Student: The site on this target, a thioredoxin family protein from Flavobacterium, poses a mixed chemical problem. Greasy side chains (Leu109, Phe110, Val121, Leu125) sit among charged ones (Lys104, Lys107, Glu115, Asp118, Arg124), so a binder has to cover the grease without stranding charge. The starting binder is a nanobody, and I number both chains sequentially from the first residue shown.
Target sequence: MAWSLFKSADEPANNIASFWIPLTASVQLNELLSASKEGFVLVFKHSTRCGISKNALKYFEKELDEVAQNNCYYLDLLNYRPVSNDIAQQWEVEHQSPQLIVLKDGKVLFSASHEQIDAKVVNRLYQI
Starting binder: QVQLQESGGGLVQAGGSLRLSCAASGIIYNLVYMAWYRQTPGKQRERIAIIFTGDITKYVDSVKGRFTISRDDAKNTMYLQMNSLIPEDTAVYYCNLVALGSAGNRFFWGRGTQVTVSS

Folding the sequences together gives this model.
């Protein structure tokens, strides 16, 4: 009985889009900077406990073009606060929640928080 | 409200150079990027050069190596240095600025400046 309960484990409780790659360890931060030399890398910092944060995430997911979905990382602030602290220190980006950080060429291009998070701005980066 | 004013357009012989300027006025909050677009008659406006904070730049292939985008933050001005001009560069050139305000419009446009390259 307990074995079958593990096998029936559902999708993530917060019901986030499938294109998110979990960001769960600080060792990944240098990998993200390196990956940003090949294209844009998005980091979305989110707290599952906050209704405002949930709305920002859902709206962002709905409006983000498929071309922008290849390198999107999700940081669960409830479970991985130390990773968020390391982002603030290593990338010199003041912590906010919710927060979008966009990387390119090993650098932070920009960050946005709360109502400033706007998928249309990100989509424009991929348009010629 | 941010306002953009282009200058430096005009008539130039093929092989020549021009430097376009885009002066930004108003309070710019949380700048994402500035860009140059151009539009030829009967075609859609195209982005040809973009500059982010930290001086990260991108260019379309047709201008790469000939055009250079730059910024002077002290003057709140962006530039486009255009070298080795060809008749196909003839267009209206527009300045674009994208900034994350607390509300309202995030995309700002200049009125455009004509560049004409004669053969």
């Amino acid at each position: 009985m307990a074995w079958s309960l593990f096998k029936s484990a559902d999708e993530p409780a917060n019901n986030i889009a499938s294109f998110w790659i979990p960001l769960t360890a600080s060792v990944q931060l240098n990998e993200l900077l390196s990956a940003s030399k090949e294209g844009f890398v998005l980091v979305f910092k989110h707290s599952t406990r906050c209704g405002i944060s949930k709305n920002a995430l859902k709206y962002f997911e709905k409006e983000l073009d498929e071309v922008a979905q290849n390198n999107c990382y999700y940081l669960d602030l409830l479970n991985y606060r130390p990773v968020s602290n390391d982002i603030a220190q290593q990338w010199e980006v003041e912590h906010q929640s919710p927060q979008l950080i966009v990387l390119k060429d090993g650098k932070v291009l920009f960050s946005a928080s709360h109502e400033q998070i706007d998928a249309k701005v990100v989509n424009r980066l991929y348009q010629i | 409200q941010v306002q953009l004013q282009e200058s430096g357009g005009g008539l130039v012989q093929a092989g020549g150079s021009l430097r376009l300027s885009c002066a930004a006025s108003g309070i710019i909050y949380n700048l994402v990027y500035m860009a140059w677009y151009r539009q030829t008659p009967g075609k859609q406006r195209e982005r040809i050069a973009i500059i982010f904070t930290g001086d990260i730049t991108k260019y379309v292939d047709s201008v790469k190596g000939r055009f250079t985008i730059s910024r002077d933050d002290a003057k709140n001005t962006m530039y486009l240095q255009m070298n080795s001009l060809i008749p196909e560069d003839t267009a209206v050139y527009y300045c674009n600025l994208v900034a994350l305000g607390s509300a309202g419009n995030r995309f700002f446009w200049g009125r455009g400046t004509q560049v004409t390259v004669s053969s």
What does the starting interface look like?

Tutor: Every structure and every binding outcome we discuss comes from a structure prediction model rather than a measurement, so whether any of these designs really binds is unknown. In the modelled start, the binder's CDR1 places Val32 on the target's Phe110 and Val121, and Tyr33 on Leu125. In CDR2, Phe52 covers Leu109 and Leu125, while the side chain of Thr53 hydrogen-bonds to the backbone of Leu109. In CDR3, Val98, Leu100 and Phe107 all meet Val121, and Arg106 forms a salt bridge with Asp118.

Student: The first round combines Y33F in CDR1 with G54F in CDR2. One removes a hydroxyl, the other adds a whole ring. What happens?

Tutor: The pair is predicted to improve binding, plainly, and becomes the running best. The binder's Tyr33 rests on the target's Leu125; Phe33 keeps that contact and adds Arg124. Position 54 changes less than its size suggests, going from a faint touch on Lys107 to a faint touch on Val108. Elsewhere, the binder's Asn96 gains a hydrogen bond to Arg124. A ring without a polar hydroxyl plausibly suits greasy Leu125 better, though the two replacements are not tested apart.

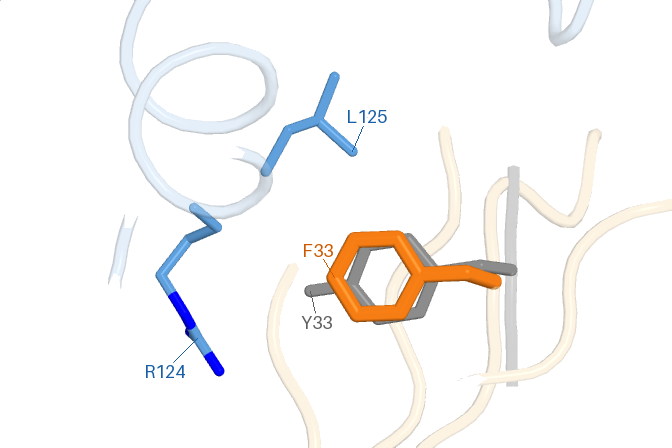
Close-up of Y33F beside the target's Arg124 and Leu125, with the old side chain in gray, the new one in orange and the target's residues in blue. Dashes in these pictures mark polar contacts in a single prediction; only those that persist from model to model count as bonds in the text.

Student: Next come F33I in CDR1 and R106K in CDR3. Ile is still greasy and Lys is still positive, so both look mild.

Tutor: Together they are predicted to impair binding severely, and the running best stands. Before the change, the binder's Phe33 packs against the target's Arg124 and Leu125. Arg106 hydrogen-bonds through its side chain to the backbone of Glu115, pairs with the charge of Asp118 and lies against Val121. With both replaced, the model finds no reliable arrangement, so there are no new contacts to read. Ile33 gives up the aromatic ring and Lys106 has a different charged group; either loss may matter, and this round cannot separate them.

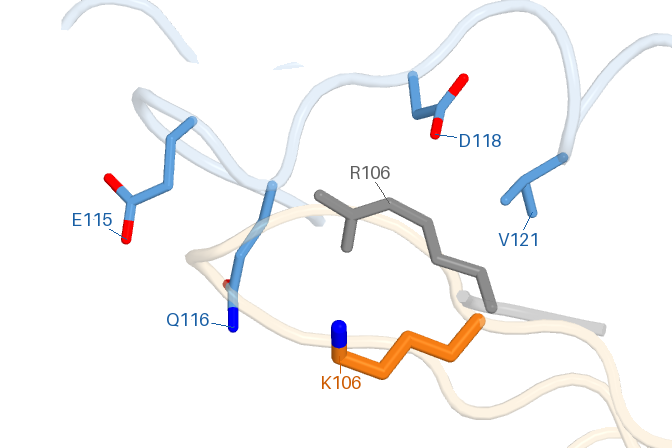
Close-up of R106K, laid onto the earlier design's pose, near the target's Glu115, Gln116, Asp118 and Val121.

Student: Then N30S and V32I, both in CDR1. Does a slightly larger greasy residue at 32 help cover the patch?

Tutor: No, this pair is predicted to impair binding, though less drastically than the previous one, and it is not carried forward. Here the complex can still be read. The binder's Val32 touches both Phe110 and Val121 on the target, whereas Ile32 keeps only Phe110. Asn30 has a light contact with Gln116, and the shorter Ser30 has no lasting one. Arg106 also loses its packing on Val121. The extra bulk of Ile may fit less well here, but Ser30 could share the blame.

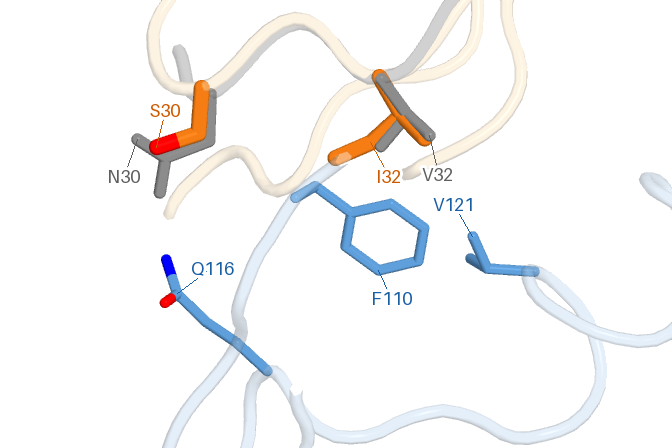
Close-up of V32I and N30S near the target's Phe110, Gln116 and Val121.

Student: R106K returns, now on the running best with Phe33 intact and paired with F107W, also in CDR3. Could a bigger ring at 107 cover more?

Tutor: The combination is predicted to impair binding severely, so the running best is unchanged. The binder's Phe107 lies against Lys120, Val121 and Arg124 of the target, next to Arg106 with its links to Glu115 and Asp118. After the change, the modelled complex is too uncertain to interpret. Trp is bulkier than Phe and may be hard to accommodate, but Lys106 is present too, so neither can be singled out.

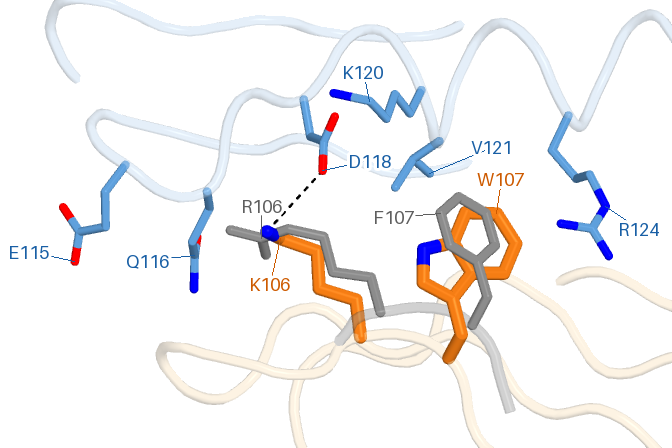
Close-up of R106K and F107W near the target's Glu115, Gln116, Asp118, Lys120, Val121 and Arg124.

Student: What about N30I in CDR1 with T53W in CDR2? Both swap a small polar side chain for a greasier one.

Tutor: That round is also predicted to impair binding severely, and it is dropped. The binder's Thr53 uses its side chain to hydrogen-bond to the backbone of the target's Leu109, while Asn30 only grazes Gln116. No trustworthy pose emerges for the double variant. Trp is much larger than Thr and may not fit where that hydrogen bond is made, although Ile30 may contribute.

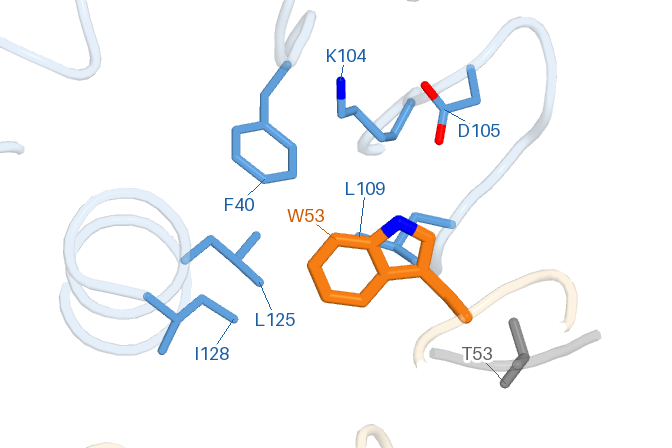
Close-up of T53W near the target's Phe40, Lys104, Asp105, Leu109, Leu125 and Ile128.

Student: The following round joins F52Y in CDR2 to F107W in CDR3. Tyr keeps the ring and adds only a hydroxyl.

Tutor: Binding is again predicted to be severely impaired, and the running best stays put. The binder's Phe52 sits in greasy company, against the target's Phe40, Leu109 and Leu125. Phe107 has the Lys120, Val121 and Arg124 contacts described earlier. The model cannot place this variant with confidence. A hydroxyl among those greasy neighbours could be unwelcome, yet F107W has now appeared in two failing pairs, so the cause remains open.

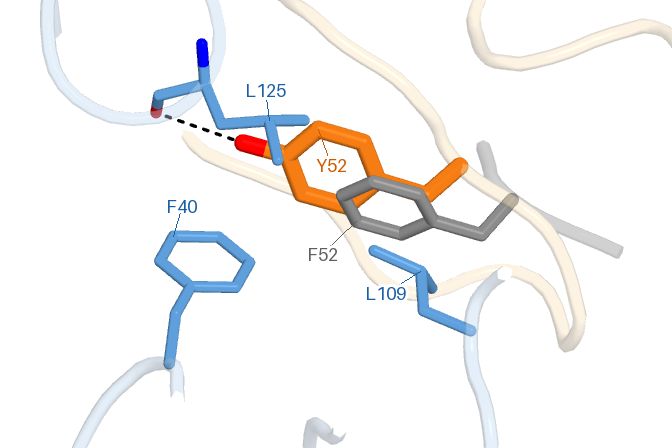
Close-up of F52Y near the target's Phe40, Leu109 and Leu125.

Student: Position 52 is tried again with F52R, alongside I56V, also in CDR2. What does a positive charge do there?

Tutor: This pair is predicted to impair binding by a wide margin, and it is not kept. Phe52 loses its place against Phe40, Leu109 and Leu125, and the binder's Ile56 has only slight contacts with Lys104, Asp105 and Leu109 to begin with. The variant's pose is unresolved. Since I56V merely trims a greasy side chain, the charge of Arg52 in a greasy setting is the likelier problem, though that is an inference.

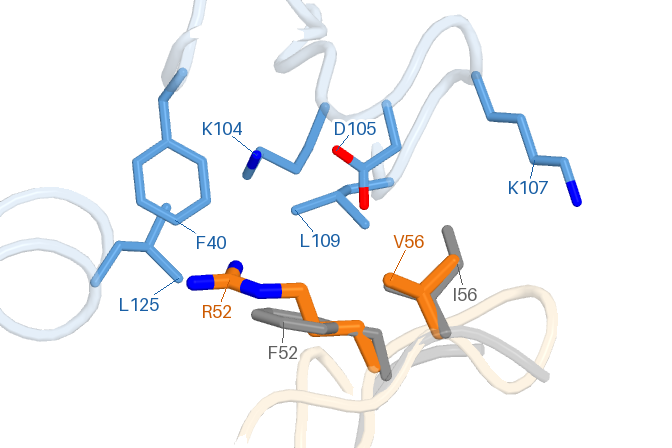
Close-up of F52R and I56V, laid onto the earlier design's pose, near the target's Phe40, Lys104, Asp105, Lys107, Leu109 and Leu125.

Student: F52I avoids both the hydroxyl and the charge. It comes with D55E, which keeps a negative charge in CDR2. Is greasiness enough?

Tutor: Not in this pairing, which is predicted to impair binding severely; the running best holds. Ile52 would face the same target trio as Phe52, but the prediction gives no dependable view of how. The binder's Asp55 has no lasting contact with the target beforehand. Ile lacks the ring, which might count, but the contacts do not really explain so large a loss.

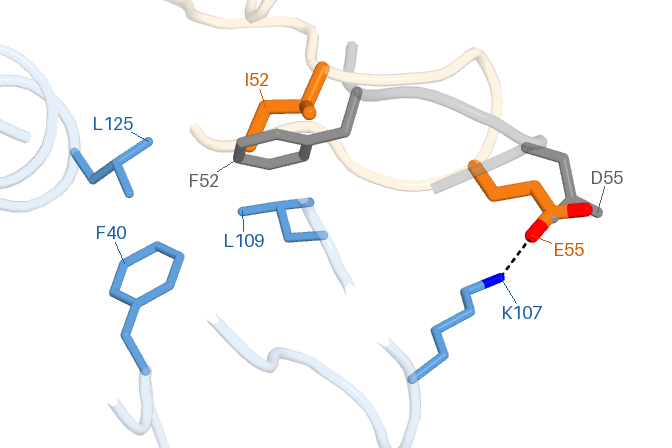
Close-up of F52I and D55E near the target's Phe40, Lys107, Leu109 and Leu125.

Student: Now K58G in CDR2 and R106G in CDR3. Gly106 removes the salt bridge completely, so I would expect a cost.

Tutor: Predicted binding is essentially unchanged, and the running best is retained. The binder's Lys58 has no steady contact either before or after. Arg106 gives up everything: the hydrogen bond to the backbone of Glu115, the salt bridge with Asp118 and the packing on Val121. Leu100 also loses a hydrogen bond between its own backbone and Gln116. Arg106's contacts therefore seem less essential than they look, unless K58G offsets their loss. That also weakens the case for blaming the missing Arg in the earlier R106K rounds, though Lys is not Gly.

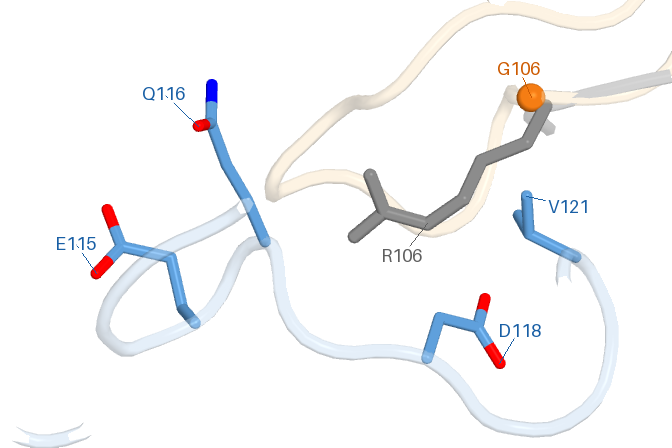
Close-up of R106G near the target's Glu115, Gln116, Asp118 and Val121.

Student: N30S comes back, this time with L100Q in CDR3. Can Gln replace Leu at the centre of that loop?

Tutor: The prediction is a severe impairment of binding, so the pair goes no further. The binder's Leu100 packs on Phe110, Gln116 and Val121 of the target, and its backbone hydrogen-bonds to Gln116. With Gln100 and Ser30 in place, no pose can be relied on. N30S had a milder result alongside V32I, so the polar Gln100 in a largely greasy spot is the stronger suspect.

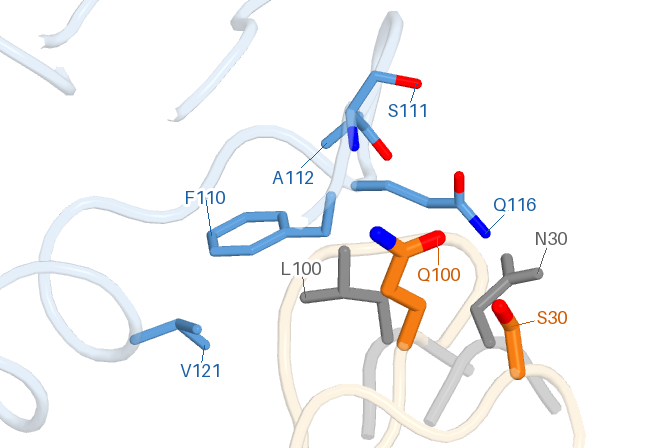
Close-up of L100Q and N30S, laid onto the earlier design's pose, near the target's Phe110, Ser111, Ala112, Gln116 and Val121.

Student: Then T53F in CDR2 with G101T in CDR3. Phe is smaller than the Trp tried at 53 before.

Tutor: Even so, the pair is predicted to impair binding severely, leaving the running best in place. Thr53's side chain holds the backbone of the target's Leu109, and Phe has no side-chain group that can hydrogen-bond. The binder's Gly101 only brushes Gln116. The new complex is not predicted clearly enough to show contacts. Losing that hydrogen bond is a reasonable explanation, but Thr101 is not ruled out.

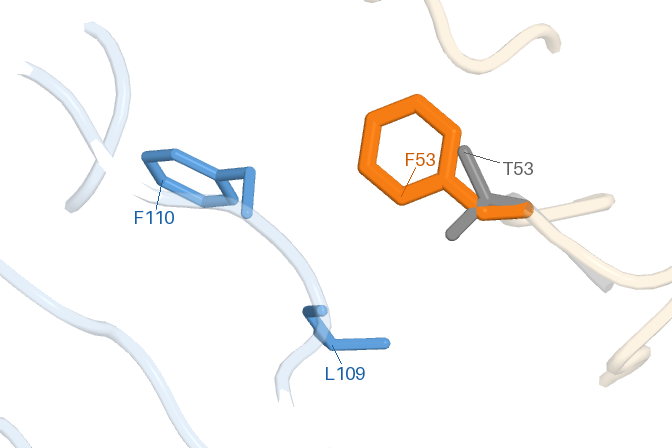
Close-up of T53F, laid onto the earlier design's pose, near the target's Leu109 and Phe110.

Student: The next pair is V98L and F107D, both in CDR3. The second trades a greasy ring for a negative charge.

Tutor: It is predicted to improve binding, plainly, and becomes the new running best. Leu98 keeps Val98's contact with the target's Val121 and extends to Arg124. At 107, the packing on Lys120, Val121 and Arg124 gives way to a salt bridge between the binder's Asp107 and Arg124. Arg106 loses its contact with Val121. Opposite charges attract, so Asp107 plausibly answers Arg124 better than a neutral ring does, while Leu98 may also help.

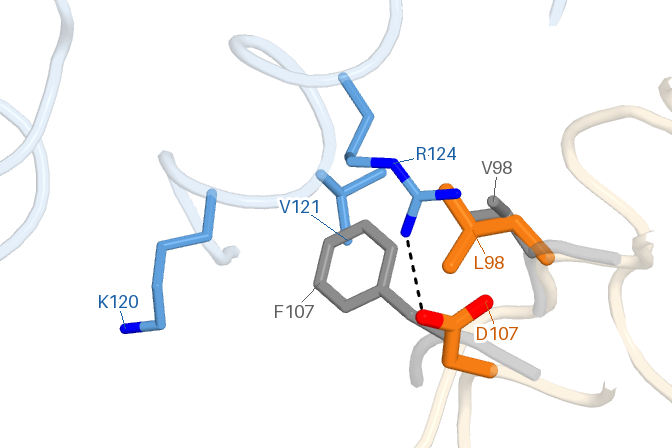
Close-up of F107D and V98L near the target's Lys120, Val121 and Arg124.

Student: On that new design, L98Q and L100R change two greasy CDR3 residues at once. How does the site take it?

Tutor: Binding is predicted to be severely impaired, and the running best remains. The binder's Leu98 packs on Val121 and Arg124, and Leu100 on Phe110, Ala112 and Val121. Once they become Gln98 and Arg100, the model no longer gives a confident complex. Putting a polar and a charged side chain against mostly greasy neighbours is a likely cause, with the share of each unknown.

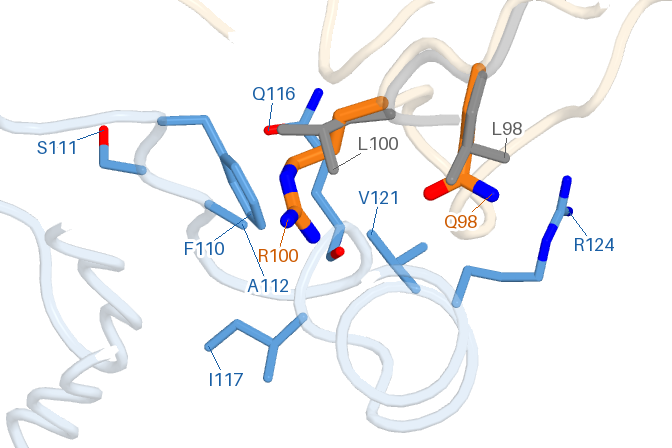
Close-up of L100R and L98Q, laid onto the earlier design's pose, near the target's Phe110, Ser111, Ala112, Gln116, Ile117, Val121 and Arg124.

Student: F52L in CDR2 now joins N105P in CDR3. Position 52 has been difficult. Is Leu any different?

Tutor: In this pairing, yes: binding is predicted to improve plainly, and the design is carried forward. The binder's Leu52 keeps Phe40 and Leu109 but lets go of Leu125. Asn105 had no steady contact, whereas Pro105 packs on Gln116, Asp118 and Val121. Ile50 gains Ile128, and Lys58 gains a side-chain hydrogen bond to the backbone of Leu125. There are losses too: Val32 and Leu98 each drop a contact, and Arg47 loses its bond to the backbone of Leu125. The new coverage from Pro105 may outweigh them, but the contacts do not show why Leu52 is tolerated when Ile52, in another pair, is not.

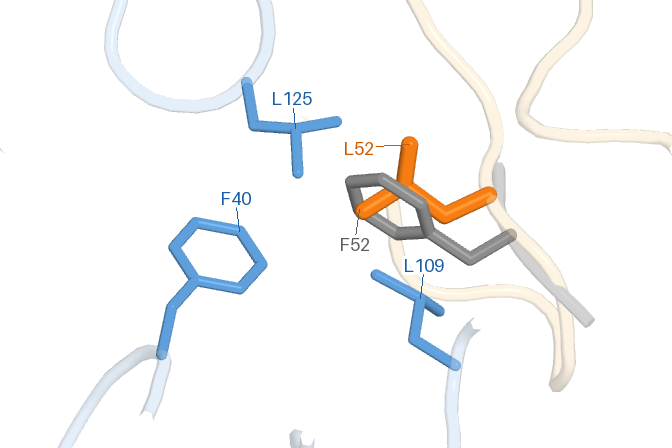
Close-up of F52L near the target's Phe40, Leu109 and Leu125.

Student: What if Leu98 becomes a ring, L98F, together with G101S, both in CDR3?

Tutor: That is predicted to impair binding severely, and the running best is kept. This time the pose is readable, and position 98 looks richer: Phe98 touches both Val121 and Arg124, where Leu98 has only Val121. Ser101 lacks even Gly101's faint contact with Gln116. Elsewhere, Phe33 trades Leu125 for Ile128, and Arg47 loses its hydrogen bond to the backbone of Arg124. The bulkier Phe98 may disturb its neighbours, but the contacts alone do not account for such a large drop.

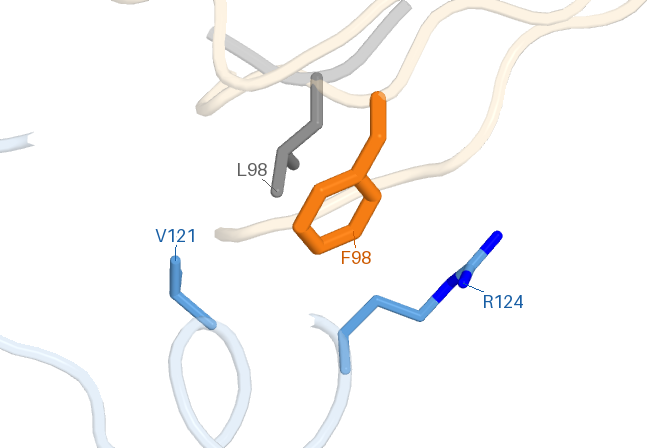
Close-up of L98F near the target's Val121 and Arg124.

Student: Which design stands as the overall best, and how does it compare with the start?

Tutor: It is the one carrying Y33F, G54F, V98L, F107D, F52L and N105P, and it is predicted to improve binding greatly over the start.
Final binder: QVQLQESGGGLVQAGGSLRLSCAASGIIYNLVFMAWYRQTPGKQRERIAIILTFDITKYVDSVKGRFTISRDDAKNTMYLQMNSLIPEDTAVYYCNLLALGSAGPRDFWGRGTQVTVSS

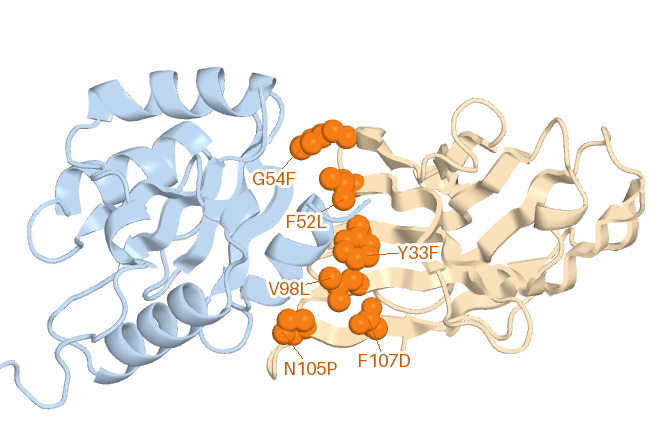
The whole final complex, with the target in pale blue, the binder in pale orange and the side chains that differ from the start as orange spheres.

Student: So what does this target want from a binder?

Tutor: The predictions favor greasy side chains of the right shape over the central patch. On the binder, that means Val32 on the target's Phe110, Phe33 on Arg124 and Leu125, Leu52 on Phe40 and Leu109, Leu98 on Val121, and Leu100 on Phe110 and Ala112. They also favor small, polar Thr53, which holds the backbone of Leu109, and Asp107, which answers the charge of Arg124. Pro105 adds coverage near Gln116, Asp118 and Val121.

Student: And what is best avoided?

Tutor: Polar or charged replacements at 52, 98 and 100, and large rings at 53, all sit in pairs with severe predicted losses. Being greasy is not enough, though: Ile at 33 or 52, Phe at 98 and Trp at 107 also appear in failing pairs. Arg106 seems dispensable, since losing it alongside Lys58 changes little. Because every round changes two residues, these are leanings for each position, not proof about any single replacement.